Engineer: The target is a UBA domain-containing protein from Bacillales.

Target sequence: MEMNMTEEKTYLRKLVTLGFSATKTSIKLISEGRYDLALHYLSKANTHFVALENYVYSKDEKIMREEFIDAVVAFNNFYEEVLTNIRTSHSHQHSFIYFDDFKRKLVPVVGLVDSNIDLELN

Starting minibinder: MESERDKAFEKLLKVHRKYRKGRDKFFKYVKENNPSKEEIKKAFKKLSKTYLKNLQKAYKKLIKIDKEKKK

Co-folded model of the target and the binder:
């Protein structure tokens, strides 16, 4: 599907916004011990970030691709850490560390898509 | 022996890890061979589509196990 620049930015903003919102919900649910529901929101977030990754690889905008890929990789690190800790019944302290890294990696992406996402944890 | 729920979680984690491995292998291929943009797009789309399908299947199995335990 071919999109103009305004439609492209709106689509990317939607993916980032919905993906981050679901991720934020998941880490909150993890802190409350509601792991089954947290996994549901992680699955939703993952769908958006995979779509983002696929879109970015179809473009020849080198700088924009690096920021999006770095954020998606950080999300994948977080997702894997959560899955591992749930499976092994380990503390989720490191899940919060990976979530903080993901937030840091998302900062330049938020700027690129002109999103008004609040990156604070709450 | 691992519980049925533990096996379902392990499958979910294996699907996720296989995707990351495949992506890393593909990025190495891209760096070494400099393929066309169209080749990159097609290969990654196929990789991610397989990943999402398998992840959804593993997740649905986990939900089914949890529902049966509540009965």
């Amino acid at each position: 599907m071919e999109m103009n620049m305004t439609e492209e930015k709106t689509y990317l903003r939607k993916l980032v916004t919905l993906g981050f919102s679901a991720t934020k919900t998941s880490i909150k649910l993890i802190s409350e011990g509601r792991y089954d529901l947290a996994l549901h929101y992680l699955s939703k977030a993952n769908t958006h970030f995979v779509a983002l990754e696929n879109y970015v690889y179809s473009k020849d905008e080198k700088i924009m691709r690096e920021e999006f890929i770095d954020a998606v990789v950080a999300f994948n690190n977080f997702y894997e850490e959560v899955l591992t800790n749930i499976r092994t019944s380990h503390s989720h302290q490191h899940s919060f560390i990976y979530f903080d890294d993901f937030k840091r990696k998302l900062v330049p992406v938020v700027g690129l898509v002109d999103s008004n996402i609040d990156l604070e944890l709450n | 022996m691992e519980s049925e729920r533990d096996k379902a979680f392990e499958k979910l984690l294996k699907v996720h890890r296989k995707y990351r491995k495949g992506r890393d292998k593909f990025f190495k291929y891209v760096k070494e061979n400099n393929p066309s943009k169209e080749e990159i797009k097609k290969a990654f789309k196929k990789l991610s589509k397989t990943y999402l399908k398998n992840l959804q299947k593993a997740y649905k199995k986990l939900i089914k196990i949890d529902k049966e335990k509540k009965k």

All structures and binding outcomes here are predictions from modeled complexes, not measurements.

True or false: F9N weakens binding.

Analyst: True, predicted binding is far weaker. Phe9, on the binder's first helix, rests against target Leu39, Ile86 and Arg87. With asparagine, no reliable binding pose emerges, probably because a small polar group cannot cover that greasy patch. The starting design remains the current lead.

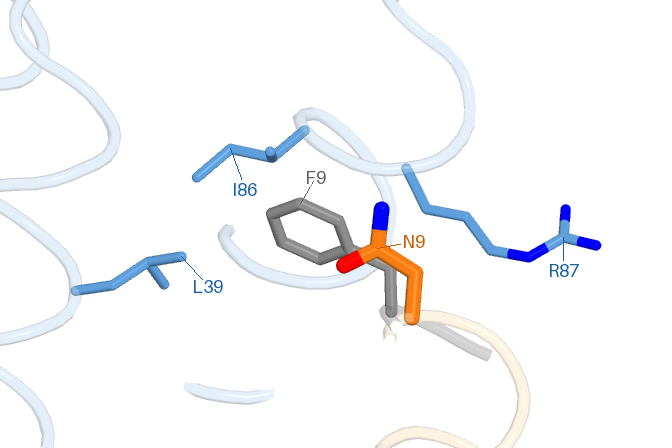
F9N laid onto the earlier pose, with the old side chain gray, the new one orange, and target Leu39, Ile86 and Arg87 blue. Here and below, any dashes link polar atoms that lie close in one sampled model; some don't hold up in repeat predictions, and the text doesn't count them.

Engineer: Evaluate the effect of L55N on affinity.

Analyst: Predicted affinity rises greatly. Leu55, on the binder's second helix, only grazes target Asn46 and Tyr79. Asparagine hydrogen-bonds to Tyr79, apparently suiting these polar neighbors better. This variant becomes the current lead.

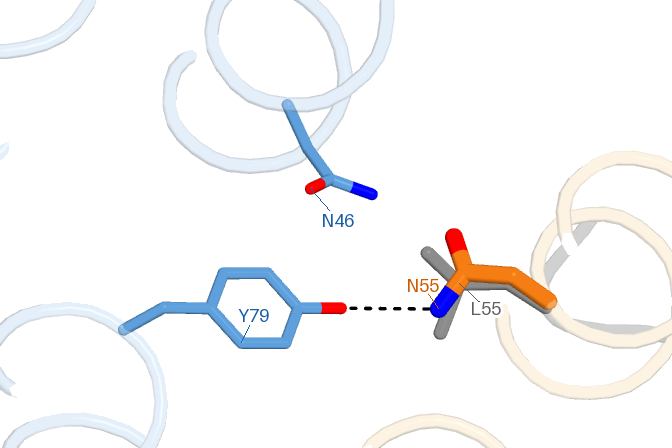
L55N beside target Asn46 and Tyr79.

Engineer: Your verdict on Y59I: a help, a hindrance, or neither?

Analyst: A predicted hindrance, so it is dropped. The binder's second-helix Tyr59 lies against target Leu39, His40 and Ser43 and hydrogen-bonds to the His40 backbone. Isoleucine, shorter and without a hydroxyl, keeps only the Ser43 contact.

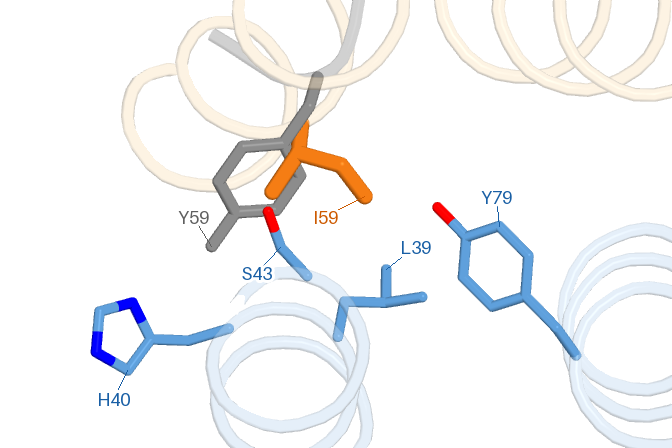
Y59I with target Leu39, His40, Ser43 and Tyr79.

Engineer: Which direction does affinity move with K41A?

Analyst: Sharply downward in the prediction, so lysine stays. Both side chains touch target Ser58 from the second helix, but the distant bond between binder Asn55 and target Tyr79 disappears. The local contacts don't explain the drop.

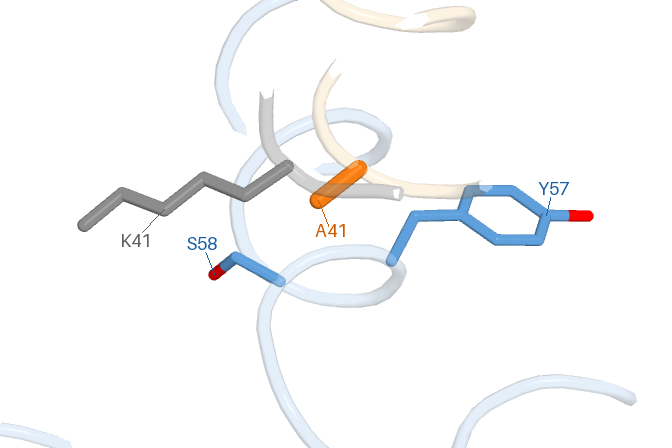
K41A near target Tyr57 and Ser58.

Engineer: True or false: N55R makes a weaker binder.

Analyst: True, it is predicted to be much weaker. The hydrogen bond to target Tyr79 gives way to an uncertain pose. Arginine may be too long for a site where compact asparagine also beats leucine. The binder keeps Asn55.

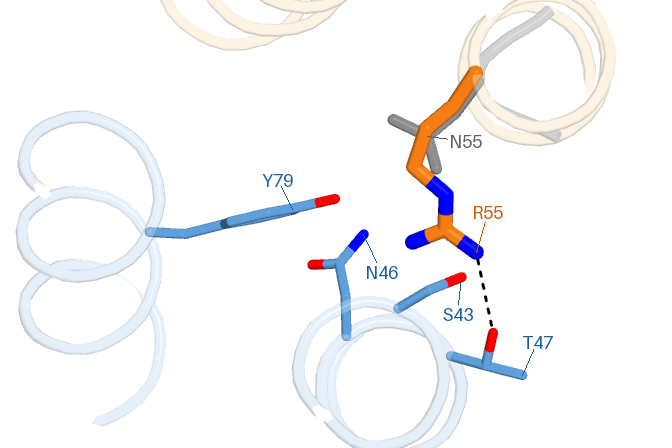
N55R among target Ser43, Asn46, Thr47 and Tyr79.

Engineer: What is the effect of F27L on affinity?

Analyst: Modeled affinity decreases, and phenylalanine stays. Either residue meets target Tyr57 from the first helix, but an aromatic ring plausibly offers that tyrosine a broader surface.

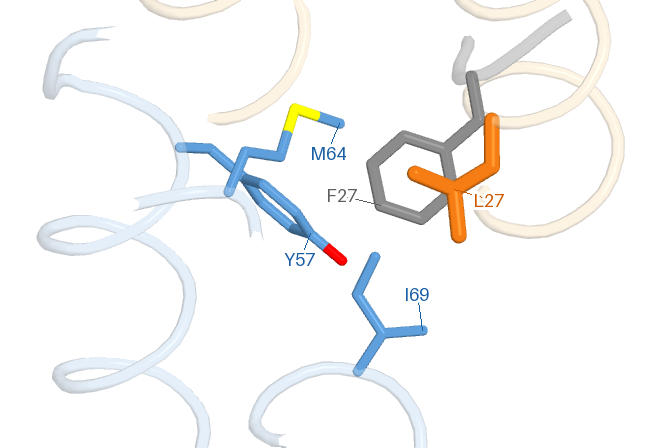
F27L with target Tyr57, Met64 and Ile69.

Engineer: Does L52K help, hinder, or do neither?

Analyst: It greatly hinders predicted binding and is discarded. The binder's second-helix Leu52 sits against target Val50, whereas the lysine variant has no dependable placement. Putting a charge against valine is likely costly.

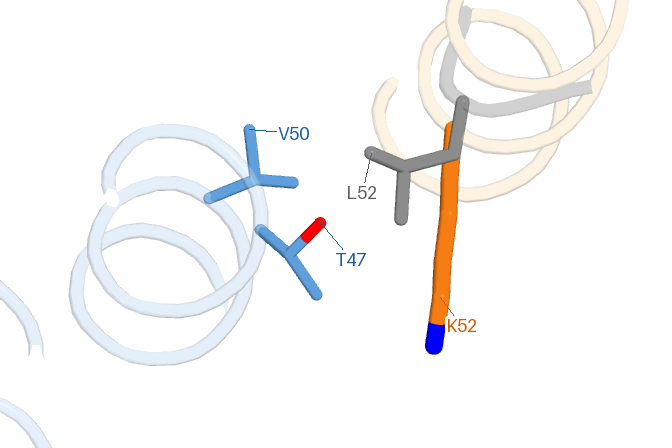
L52K beside target Thr47 and Val50.

Engineer: Which way does F44I move affinity?

Analyst: Far downward, as modeled, so the current lead stands. The binder's second-helix Phe44 spans target Glu53, Asn54 and Tyr57. Isoleucine loses Glu53, and binder Arg20 stops packing against target Asn76. Binder Phe26 and Lys37 gain contacts with target Tyr57 and Asp60, respectively, but these apparently cannot replace the ring.

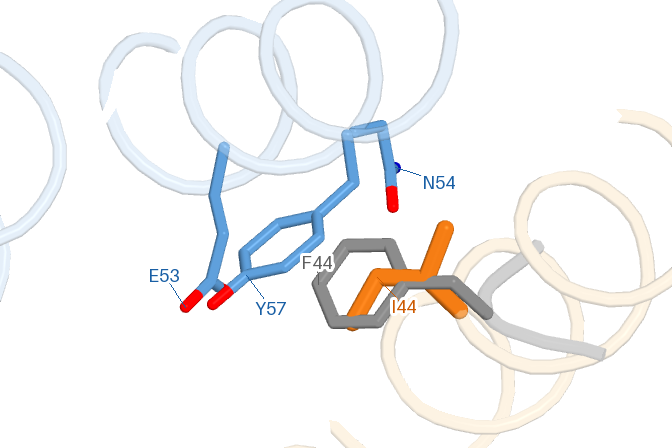
F44I against target Glu53, Asn54 and Tyr57.

Engineer: True or false: L13D weakens binding.

Analyst: True, the expected loss is large, so leucine stays. The binder's first-helix Leu13 makes a hydrophobic contact with target Leu83. Aspartate leaves the pose unresolved, perhaps because its charge resists burial and repels nearby target Glu80.

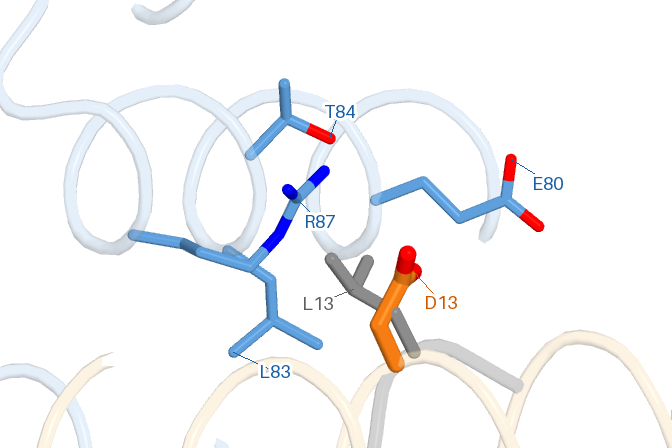
L13D with target Glu80, Leu83, Thr84 and Arg87.

Engineer: Evaluate R5M.

Analyst: Computed affinity falls steeply, and arginine stays. The binder's first-helix Arg5 only brushes target Asp36 and Ile86 in the current lead, yet methionine yields no trustworthy pose. Lost attraction to Asp36 could contribute, though such light contacts hardly explain the size.

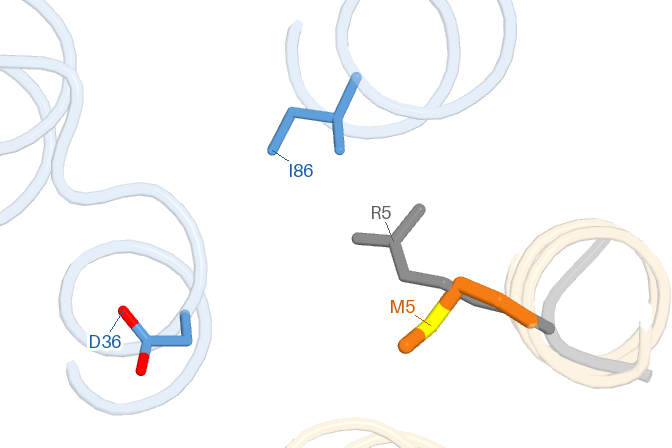
R5M near target Asp36 and Ile86.

Engineer: Is F44Y a help, a hindrance, or neither?

Analyst: A major hindrance in the prediction. Tyrosine retains the packing against target Glu53, Asn54 and Tyr57 and adds a hydrogen bond to Glu53, so the contacts don't account for it. Burying the hydroxyl may cost more than the bond returns. The binder keeps Phe44.

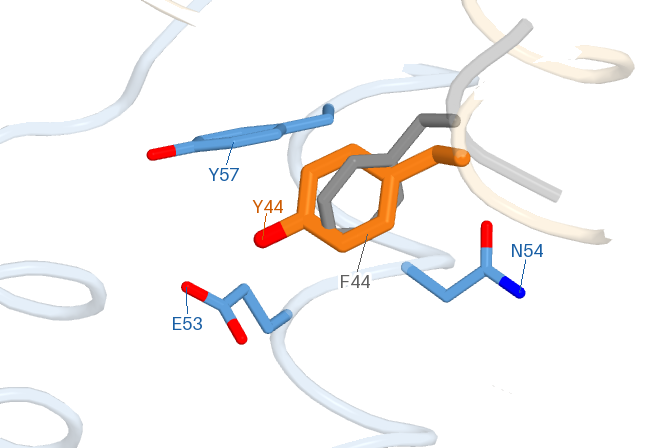
F44Y against target Glu53, Asn54 and Tyr57.

Engineer: Where does affinity go with I40R?

Analyst: Upward, by prediction. The binder's second-helix Ile40 scarcely reaches target Tyr57. Arginine hydrogen-bonds to the backbones of target Tyr57 and Lys59, where a helix gives way to a loop, and its long reach probably suits the carbonyls there. Binder Phe26 also settles against Tyr57. The current lead now carries L55N+I40R.

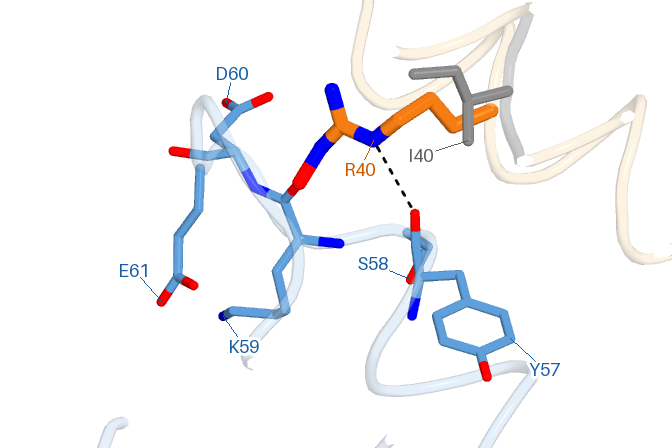
I40R beside target Tyr57, Ser58, Lys59 and Asp60.

Engineer: True or false: K37R makes a weaker binder.

Analyst: False; predicted binding barely shifts, so lysine stays. The binder's second-helix Lys37 forms a salt bridge with target Glu2 and touches Asp60. Arginine instead bridges to target Asp60 and touches Ser58, but approaches the positive Lys59. Gains and losses may cancel.

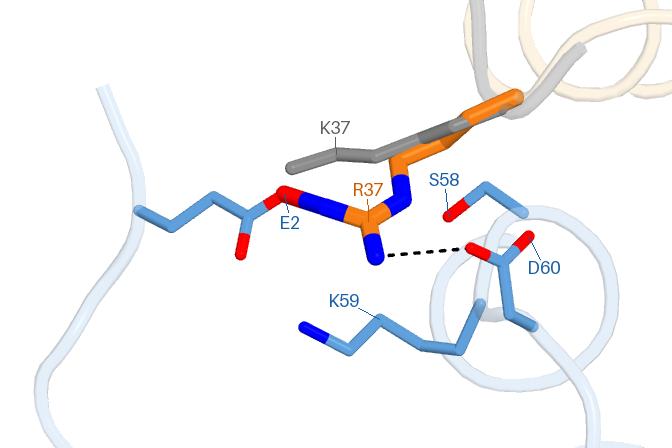
K37R with target Glu2, Ser58, Lys59 and Asp60.

Engineer: Assess the effect of R40Q.

Analyst: Predicted affinity decreases greatly. Glutamine loses the backbone bonds to target Tyr57 and Lys59 and merely skims Tyr57 and Arg65. Elsewhere, binder His16 gains contact with target Leu83, while binder Lys37 nears the like charge of target Arg65. Polarity alone seems insufficient without arginine's reach or charge, so the binder keeps Arg40.

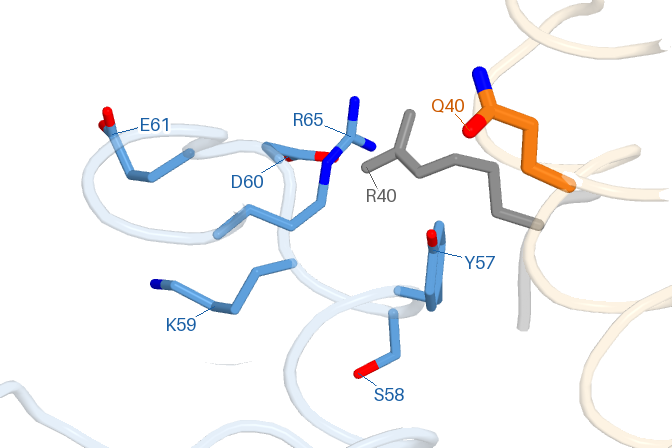
R40Q near target Tyr57, Lys59, Asp60 and Arg65.

Engineer: Your verdict on S48A?

Analyst: A help, as modeled. The binder's second-helix Ser48 hydrogen-bonds to target Asn54. Alanine rests against that residue instead, and binder Tyr19 gains contact with target Val50. The serine's bond may not repay the cost of taking its hydroxyl out of water. The current lead becomes L55N+I40R+S48A.

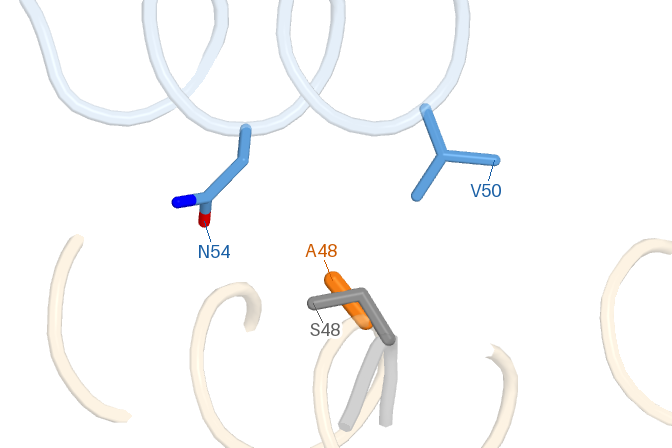
S48A beside target Val50 and Asn54.

Engineer: Which direction does affinity move with Y59M?

Analyst: Nowhere much in the prediction, so tyrosine stays. Methionine loses the bond to the target's His40 backbone but, unlike isoleucine, reaches both Leu39 and Ser43. Binder Leu62 and Ile63 gain contact with target Leu39 as binder Phe9 loses it, and binder Glu10 loses its salt bridge to target Arg87. Covering Leu39 may matter more than the hydrogen bond.

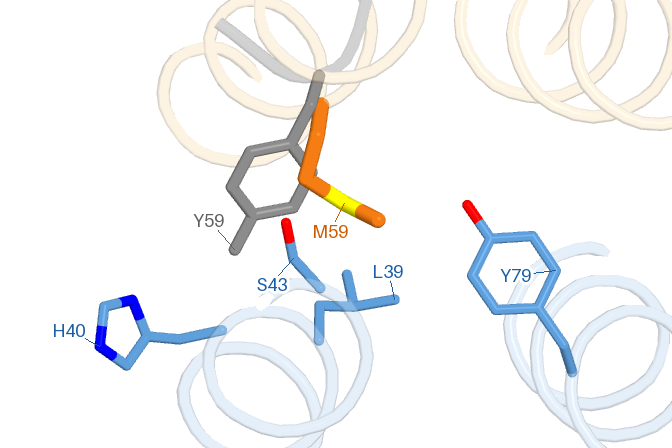
Y59M with target Leu39, His40, Ser43 and Tyr79.

Engineer: True or false: K37R weakens binding when made on this current lead.

Analyst: False; expected binding is about the same, and the edit is left out. Arginine adds contact with target Ser58, but either side chain leaves a positive charge near target Lys59.

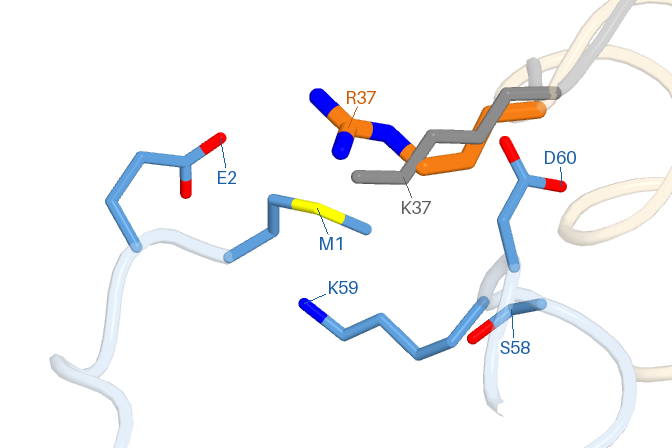
K37R near target Glu2, Ser58, Lys59 and Asp60.

Engineer: Which design is best overall?

Analyst: The one carrying L55N+I40R+S48A. It is predicted to bind far better than the start, with a confidently modeled interface.

Final sequence: MESERDKAFEKLLKVHRKYRKGRDKFFKYVKENNPSKEERKKAFKKLAKTYLKNNQKAYKKLIKIDKEKKK

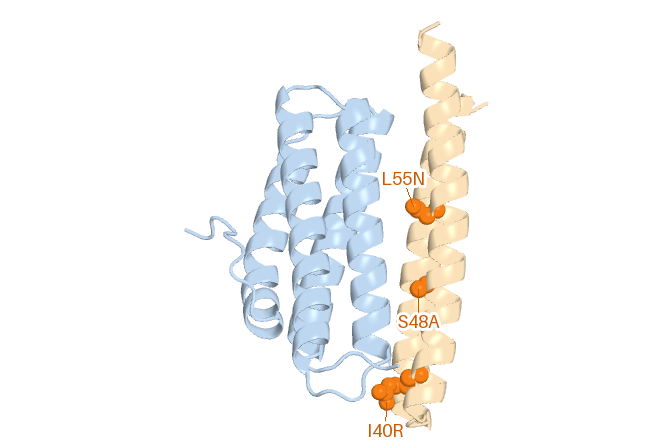
The final complex, with the target pale blue, the binder pale orange, and binder Arg40, Ala48 and Asn55 as orange spheres.

Engineer: What does this target want from a binder?

Analyst: The predictions favor hydrophobic anchors on both binder helices: Phe9 against target Leu39 and Ile86, Leu13 against target Leu83, Leu52 against target Val50, and Phe27 and Phe44 against target Tyr57. Binder position 59 seems to need enough reach to cover target Leu39, as tyrosine or methionine does, and position 48 prefers alanine to serine.

They also favor well-placed polar groups on the binder: compact Asn55 for target Tyr79, long Arg40 for the target backbone at Tyr57 and Lys59, and Arg5, which in the final model bonds to the target backbone at Ile86 and Arg87. Binder Arg17 and Arg20 pair with target Glu80, and binder Arg23 with target Glu53, though no variant tests them. Binder position 37 accepts lysine or arginine.

The predictions argue against polar or charged replacements at binder positions 9, 13 and 52, aliphatic replacements for the rings at 27 and 44, and trimming Lys41 to alanine. An extra hydrogen bond is no guarantee of improvement, as F44Y shows.